Client: The target is a bacterial glycoside hydrolase family 57 N-terminal domain-containing protein.

Target sequence: MGFIKIKLKKRKDIVKFNFLYSLHQHLGWPRSDKYNPEQIYIYTTDDLFDINKKVLFRIKNWVSFDII

Starting binder: HHLSPREQLIIVKIRLGDMLENVKEASFENPKLVDEYAESALEVAREFSGMSAAFLPLTREAVKELGEAVKKKDRKRGDRVVEKFRRKLMASQ

Here is the predicted structure of the unmutated complex.
């Protein structure tokens, strides 16, 4: 198990990102940092990393963020 | 794994309920961001308004009521706002 870290350009977009990500069934567990909520750790399994990257690429059409 | 339009609508309604629960938790954790979280929720409701005319007005009502609960630091009132939002969504067309 590992994680993908992203940083949203706007803090408010955590709401929109989490909604859009949740539409893609059970790819992982996004967790926001308590003090920097725009930083999201997506915990997932190794076999789901490629699928997660494809989903994140799709979400980039709607939400501005960097994969760190 | 094809979903009917009715099944897709139900899933989106459930996820909008989850969205407002997350807005509630984030807003009580950081009350100074409540308006930004509400704005983001309204953007989602607006983008999915083609699926149901109820999404935007119900979300607008809910984030307004939630803002009041956050200002008064009344978590139980916030919980009731989310419960009402979920009920109205599931009952809507």
């Amino acid at each position: 198990m590992g994680f993908i870290k992203i940083k949203l350009k706007k803090r408010k977009d955590i709401v929109k990102f989490n909604f859009l990500y949740s539409l893609h069934q059970h790819l992982g567990w996004p967790r926001s940092d308590k003090y920097n909520p725009e930083q999201i750790y997506i915990y997932t399994t190794d076999d789901l990393f490629d699928i997660n990257k494809k989903v994140l690429f799709r979400i980039k059409n709607w939400v501005s963020f960097d994969i760190i | 794994h094809h979903l009917s339009p009715r099944e897709q609508l139900i899933i989106v309604k459930i996820r909008l309920g989850d969205m407002l629960e997350n807005v509630k938790e984030a807003s009580f954790e950081n009350p100074k961001l409540v308006d930004e979280y509400a704005e983001s929720a309204l953007e989602v409701a607006r983008e999915f308004s083609g699926m149901s005319a109820a999404f935007l007005p119900l979300t607008r009502e809910a984030v307004k009521e939630l803002g009041e609960a956050v200002k008064k630091k009344d978590r139980k009132r916030g919980d009731r706002v989310v419960e009402k939002f979920r009920r109205k969504l599931m009952a809507s067309q």

Consultant: All structures and binding changes here are computed predictions, with no measurement to confirm them.

Client: In the model, does E29Q+V44W tighten or loosen the complex?

Consultant: It loosens the modelled complex greatly, and no reliable binding arrangement emerges. The binder's Val44, on helix 2, sits against target Lys16 and Phe19, while its loop residue Glu29 only grazes target Lys34. Tryptophan may be too large for the valine's space, though the edits aren't tested separately.

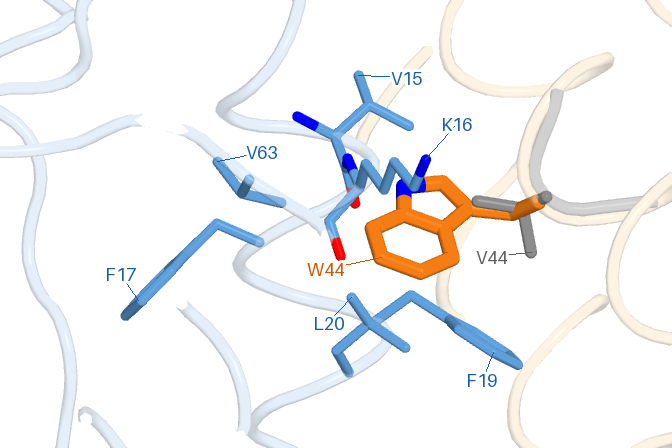
V44W laid onto the earlier design's pose near target Lys16, Phe19 and Leu20, with the old side chain gray, the new one orange and target residues blue. The close-ups each come from a single predicted structure, whose polar contacts are dashed; the text counts only contacts that most of the models share.

Client: What verdict would you give E29H?

Consultant: Unfavourable; predicted binding goes down. Histidine brushes target Lys34 just as lightly as glutamate does, so the contacts don't explain the drop. The starting design stays.

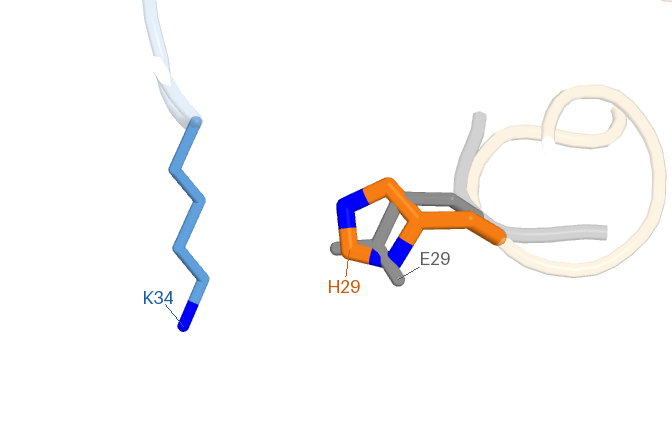
E29H beside target Lys34.

Client: Does A41D compromise binding relative to the best design so far?

Consultant: Yes, severely in the prediction, which finds no convincing complex. The binder's Ala41, on helix 2, lies just within reach of target Val15. Aspartate probably puts a charge in tight, greasy surroundings where water cannot stabilise it.

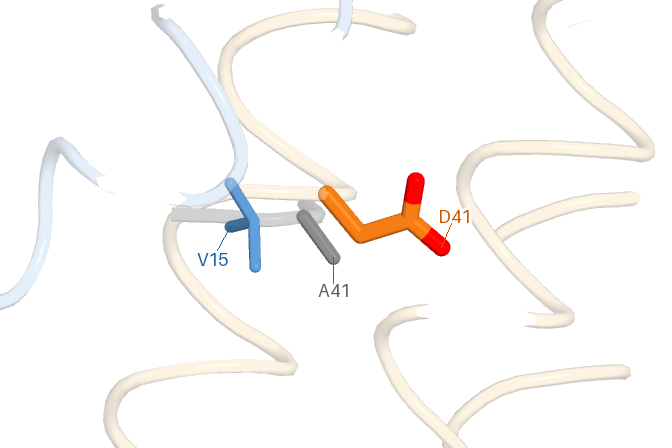
A41D next to target Val15.

Client: If E47D were the only difference, would binding remain the same?

Consultant: No, it is predicted to increase. Both acids at this helix 2 position form a salt bridge with target Lys16 and lean on target Trp62. The shorter aspartate may hold that arrangement with less flexibility to give up, though the unchanged partners can't establish that. E47D is carried forward.

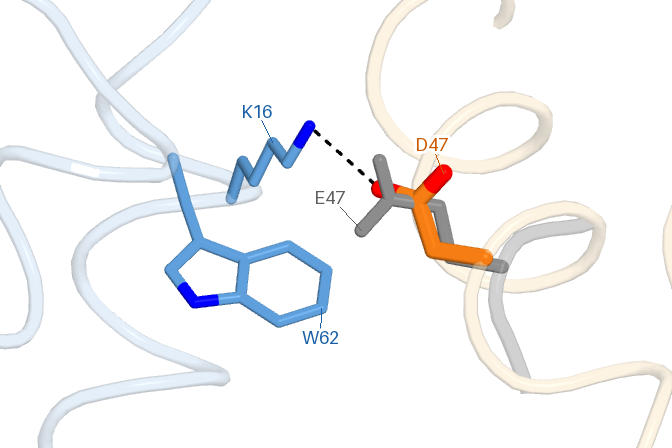
E47D with target Lys16 and Trp62.

Client: Does V12F+S40R make the association less stable?

Consultant: Yes, far less stable in the model, with no dependable placement for the binder. Its Val12, on helix 1, skims target Phe19. Its Ser40, on helix 2, nestles against target Lys12 and Val15 and hydrogen-bonds to the backbone of Lys12 and Lys16. Arginine would bring bulk and positive charge between those lysines, but the phenylalanine could also contribute.

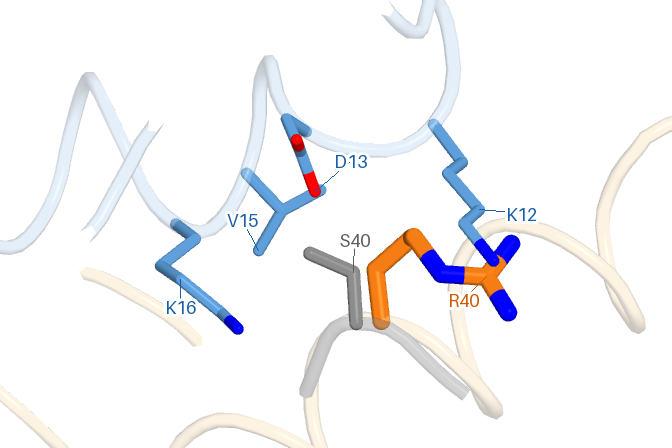
S40R among target Lys12, Asp13, Val15 and Lys16.

Client: Evaluate E36R: better binder, worse binder or equivalent?

Consultant: A much worse binder, by prediction. On helix 2, the binder's Glu36 has only glancing contact with target Lys12. Arginine presses against that lysine, and the binder's Ser40 loses its packing there. Replacing an acid with a positive charge beside a lysine likely costs more than the closer contact returns.

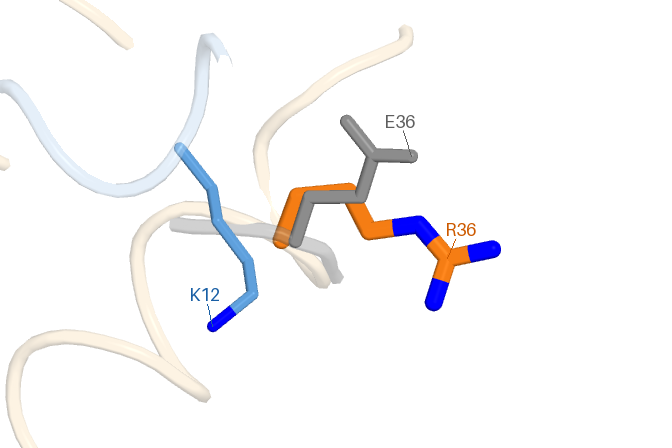
E36R beside target Lys12.

Client: Does S40D+A41E tighten or loosen the modelled complex?

Consultant: It loosens it drastically, leaving no trustworthy docking. Binder Ser40 lies close to the target's backbone, and binder Ala41 borders target Val15. Despite the nearby lysines, acids here probably end up too enclosed. That fits A41D, although this mutant can't apportion the blame.

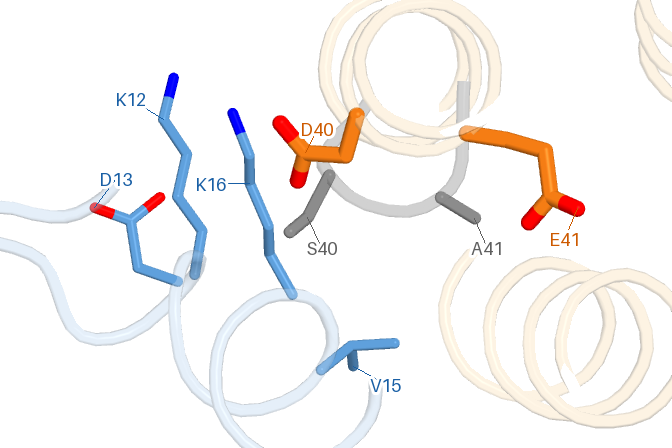
S40D+A41E near target Lys12, Asp13, Val15 and Lys16.

Client: What is your verdict on E43D+F48L?

Consultant: Strongly unfavourable; computed binding falls a long way. Both edits shorten helix 2 side chains. In the best design so far, Glu43 forms salt bridges with target Lys12 and Lys16, despite the like charge of target Asp13 nearby; aspartate hardly reaches Lys16. Binder Phe48 covers target Phe19, Leu20 and Leu23, whereas leucine keeps only Phe19. Binder Asp47 also leaves target Trp62. Reach seems to matter, at either edited position or both.

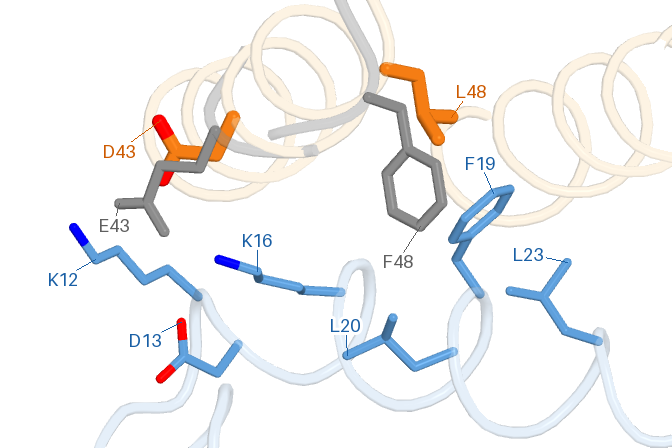
E43D+F48L facing target Lys12, Lys16, Phe19, Leu20 and Leu23.

Client: Does R15E+V23F compromise binding?

Consultant: Yes, the model says it does. On helix 1, binder Arg15 lies along target Phe19, Ser22 and Leu23 and hydrogen-bonds to the Ser22 backbone. Glutamate keeps the packing but cannot donate that bond. Binder Val23 touches target Val15, while the larger phenylalanine finds no lasting partner. Either loss could account for the decline.

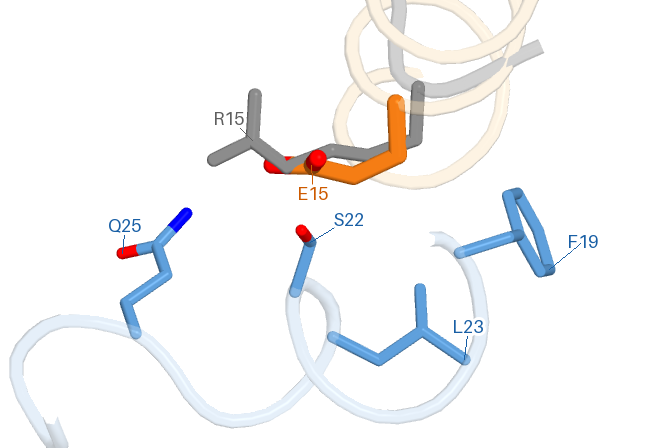
R15E near target Phe19, Ser22 and Leu23.

Client: With E29I as the only difference, would binding remain the same?

Consultant: Yes, predicted binding stays about level. Isoleucine rests against target Lys34 more fully than the binder's glutamate does, to no evident benefit, and is not kept. It also shows that this loop can do without its negative charge, so charge loss alone is a poor explanation for E29H.

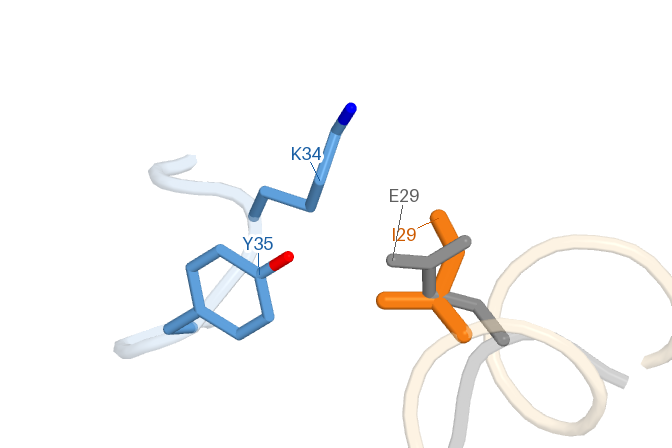
E29I beside target Lys34 and Tyr35.

Client: Does S27T make the association less stable?

Consultant: No, the modelled association becomes much more stable, and S27T is carried forward. The contacts don't explain why. Neither serine nor threonine at this helix 1 position stays in touch with the target, and target Lys16 even loses its backbone hydrogen bond from binder Ser40 and its salt bridge with binder Glu43. The extra methyl group might settle the binder's own fold, but that is conjecture.

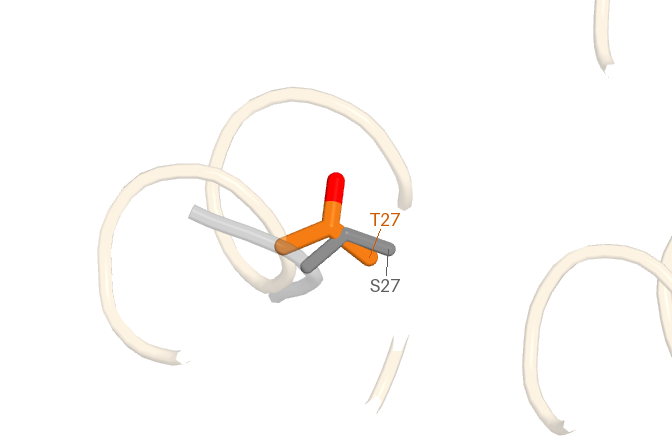
S27T, with no target residue close enough to be drawn.

Client: Is V12Y+D47Y better, worse or equivalent?

Consultant: Far worse in the prediction, which cannot place the binder with any certainty. Binder Val12 only brushes target Phe19 and Leu23, while binder Asp47 pairs with target Lys16 and touches Trp62. The tyrosines remove the charge needed for that salt bridge and add bulk at both sites. Their separate effects are unknown.

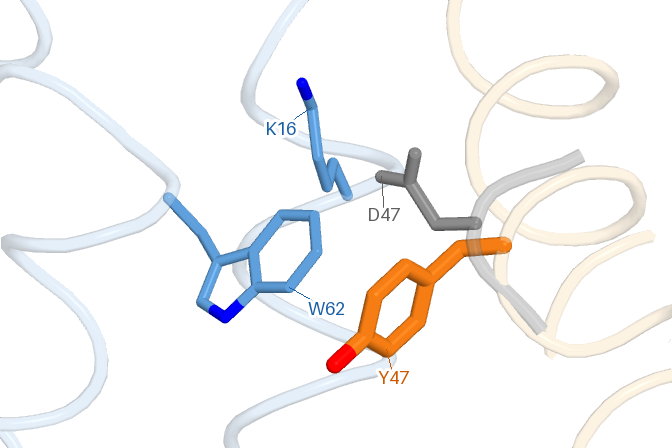
D47Y with target Lys16 and Trp62.

Client: Does I10L tighten or loosen the complex?

Consultant: Neither; the modelled complex holds about as well as before. Neither side chain at this helix 1 position engages the target, and the two are similar in size and greasiness. The binder keeps Ile10.

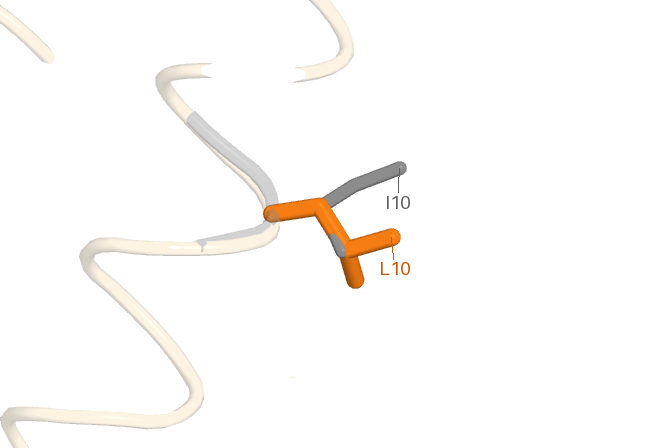
I10L, with no target residue near enough to show.

Client: How would you judge S40A?

Consultant: Neutral; predicted binding is roughly flat. Alanine gives up the serine's hydrogen bond to the backbone of target Lys12, but fits against both Lys12 and Val15. Binder Glu36 now bonds to that backbone and binder Glu43 regains target Lys16, while binder Met19 loses target Phe19. With arginine and aspartate in mind, I infer that small size matters more here than the hydroxyl. Ser40 stays.

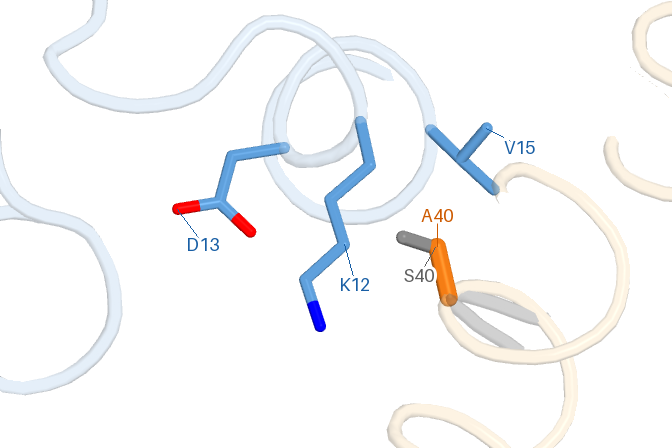
S40A near target Lys12, Asp13 and Val15.

Client: Does N22F+F28A compromise binding relative to the best design so far?

Consultant: No, it's a predicted improvement, and both helix 1 edits are kept. Binder Asn22 has no persistent target partner, whereas phenylalanine settles onto target Ile14 and Val15, extending the hydrophobic interface. Binder position 28 stays clear of the target as either phenylalanine or alanine. The new ring contact is a plausible cause, but no mutant isolates it.

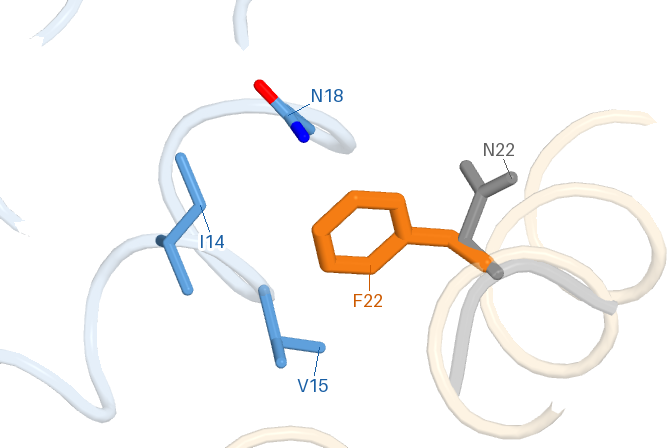
N22F near target Ile14, Val15 and Asn18.

Client: If V12M+Y37W were the only difference, would binding remain the same?

Consultant: No, it is expected to decrease sharply. Methionine turns binder Val12's light touch on target Phe19 and Leu23 into real packing. On helix 2, tryptophan keeps binder Tyr37's contacts with target Lys12, Ile14 and Val15 and adds target Pro37. Yet binder Phe48 loses target Leu23. The larger side chains may disturb the fit, so added contact is no guarantee of a gain.

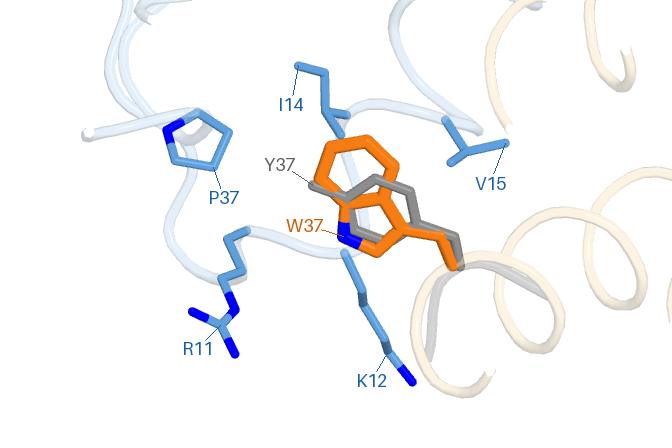
Y37W among target Lys12, Ile14, Val15 and Pro37.

Client: Does F22Y+Y37M make the association less stable?

Consultant: Yes, its computed stability drops. Tyrosine at binder position 22 preserves the contacts with target Ile14 and Val15, but methionine at 37 holds only Val15, letting go of Lys12 and Ile14. Binder Glu39 gains packing against target Lys12, while binder Lys32 approaches the like-charged target Arg11. I suspect the missing ring at 37, without being able to clear the new hydroxyl at 22.

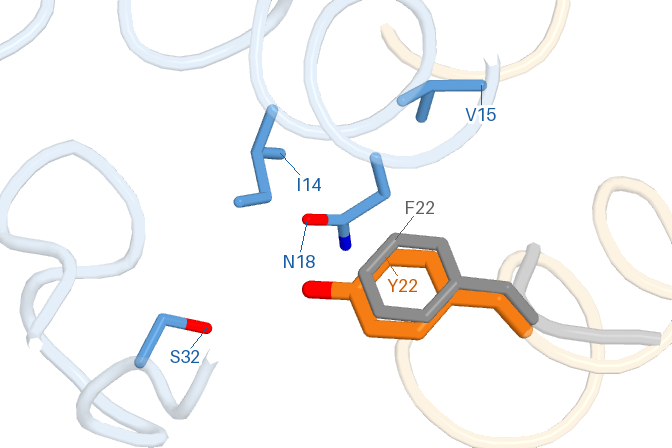
F22Y near target Ile14, Val15 and Asn18.

Client: Evaluate Y37L+E39K: better, worse or equivalent?

Consultant: A far worse binder in the model. Leucine, like methionine, retains only target Val15 from the tyrosine's partners. Nearby on helix 2, binder Glu39 forms a salt bridge with target Lys12, whereas lysine makes no lasting contact. Lost packing and reversed charge probably combine, in unknown proportions.

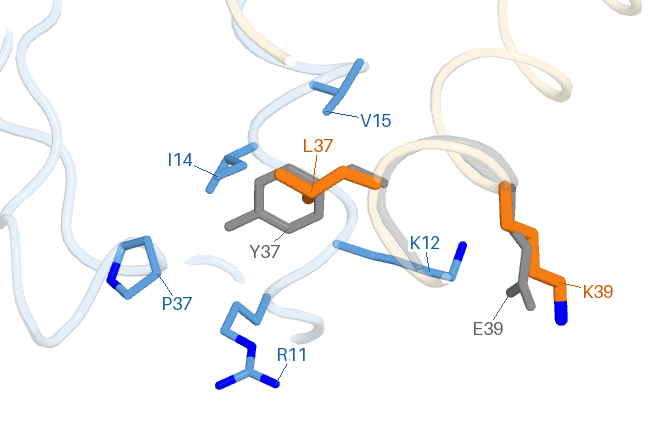
Y37L+E39K near target Arg11, Lys12, Ile14 and Val15.

Client: Which design comes out best overall?

Consultant: The one carrying N22F+S27T+F28A+E47D. It has a confidently modelled interface and is predicted to bind far better than the starting design.

Final binder: HHLSPREQLIIVKIRLGDMLEFVKEATAENPKLVDEYAESALEVARDFSGMSAAFLPLTREAVKELGEAVKKKDRKRGDRVVEKFRRKLMASQ

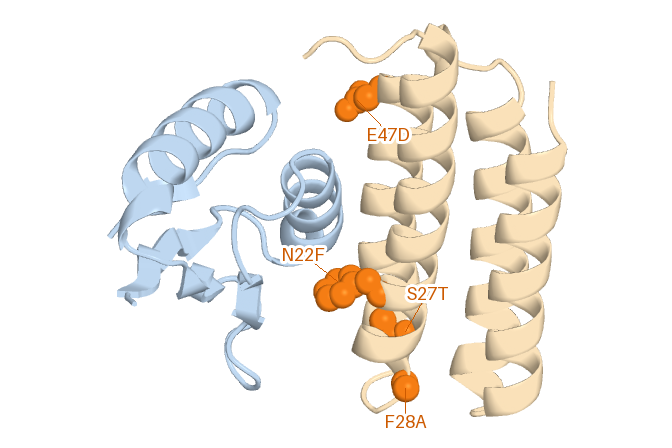
The whole final complex, with the target pale blue, the binder pale orange and side chains that differ from the start as orange spheres.

Client: What does this target want from a binder?

Consultant: The predictions favour hydrophobic cover for the target helix running from Arg11 to Leu23, with acids alongside. The binder's Leu16, Met19, Val23 and Val44 cover target Val15 and Phe19 between them. Its rings broaden that cover: Phe22 and Tyr37 reach target Ile14 and Val15, and Phe48 reaches target Phe19, Leu20 and Leu23. Binder Arg15 adds packing and a hydrogen bond to the backbone of target Ser22.

On the binder's helix 2, Glu36, Glu39, Glu43 and Asp47 meet the positive charges of target Arg11, Lys12 and Lys16. Aspartate is preferred at 47, while 43 appears to need glutamate's length. Binder positions 40 and 41 seem best kept small and uncharged, and threonine is favoured at 27 for reasons the contacts don't reveal.

The clearest things to avoid in the binder are arginine at 36 and aspartate at 41, with histidine at 29 a lesser liability. On the weaker evidence of paired edits, the predictions also discourage extra bulk at 12, 23 and 44, replacing Arg15, Tyr37 or Phe48, and reversing the charge at 39.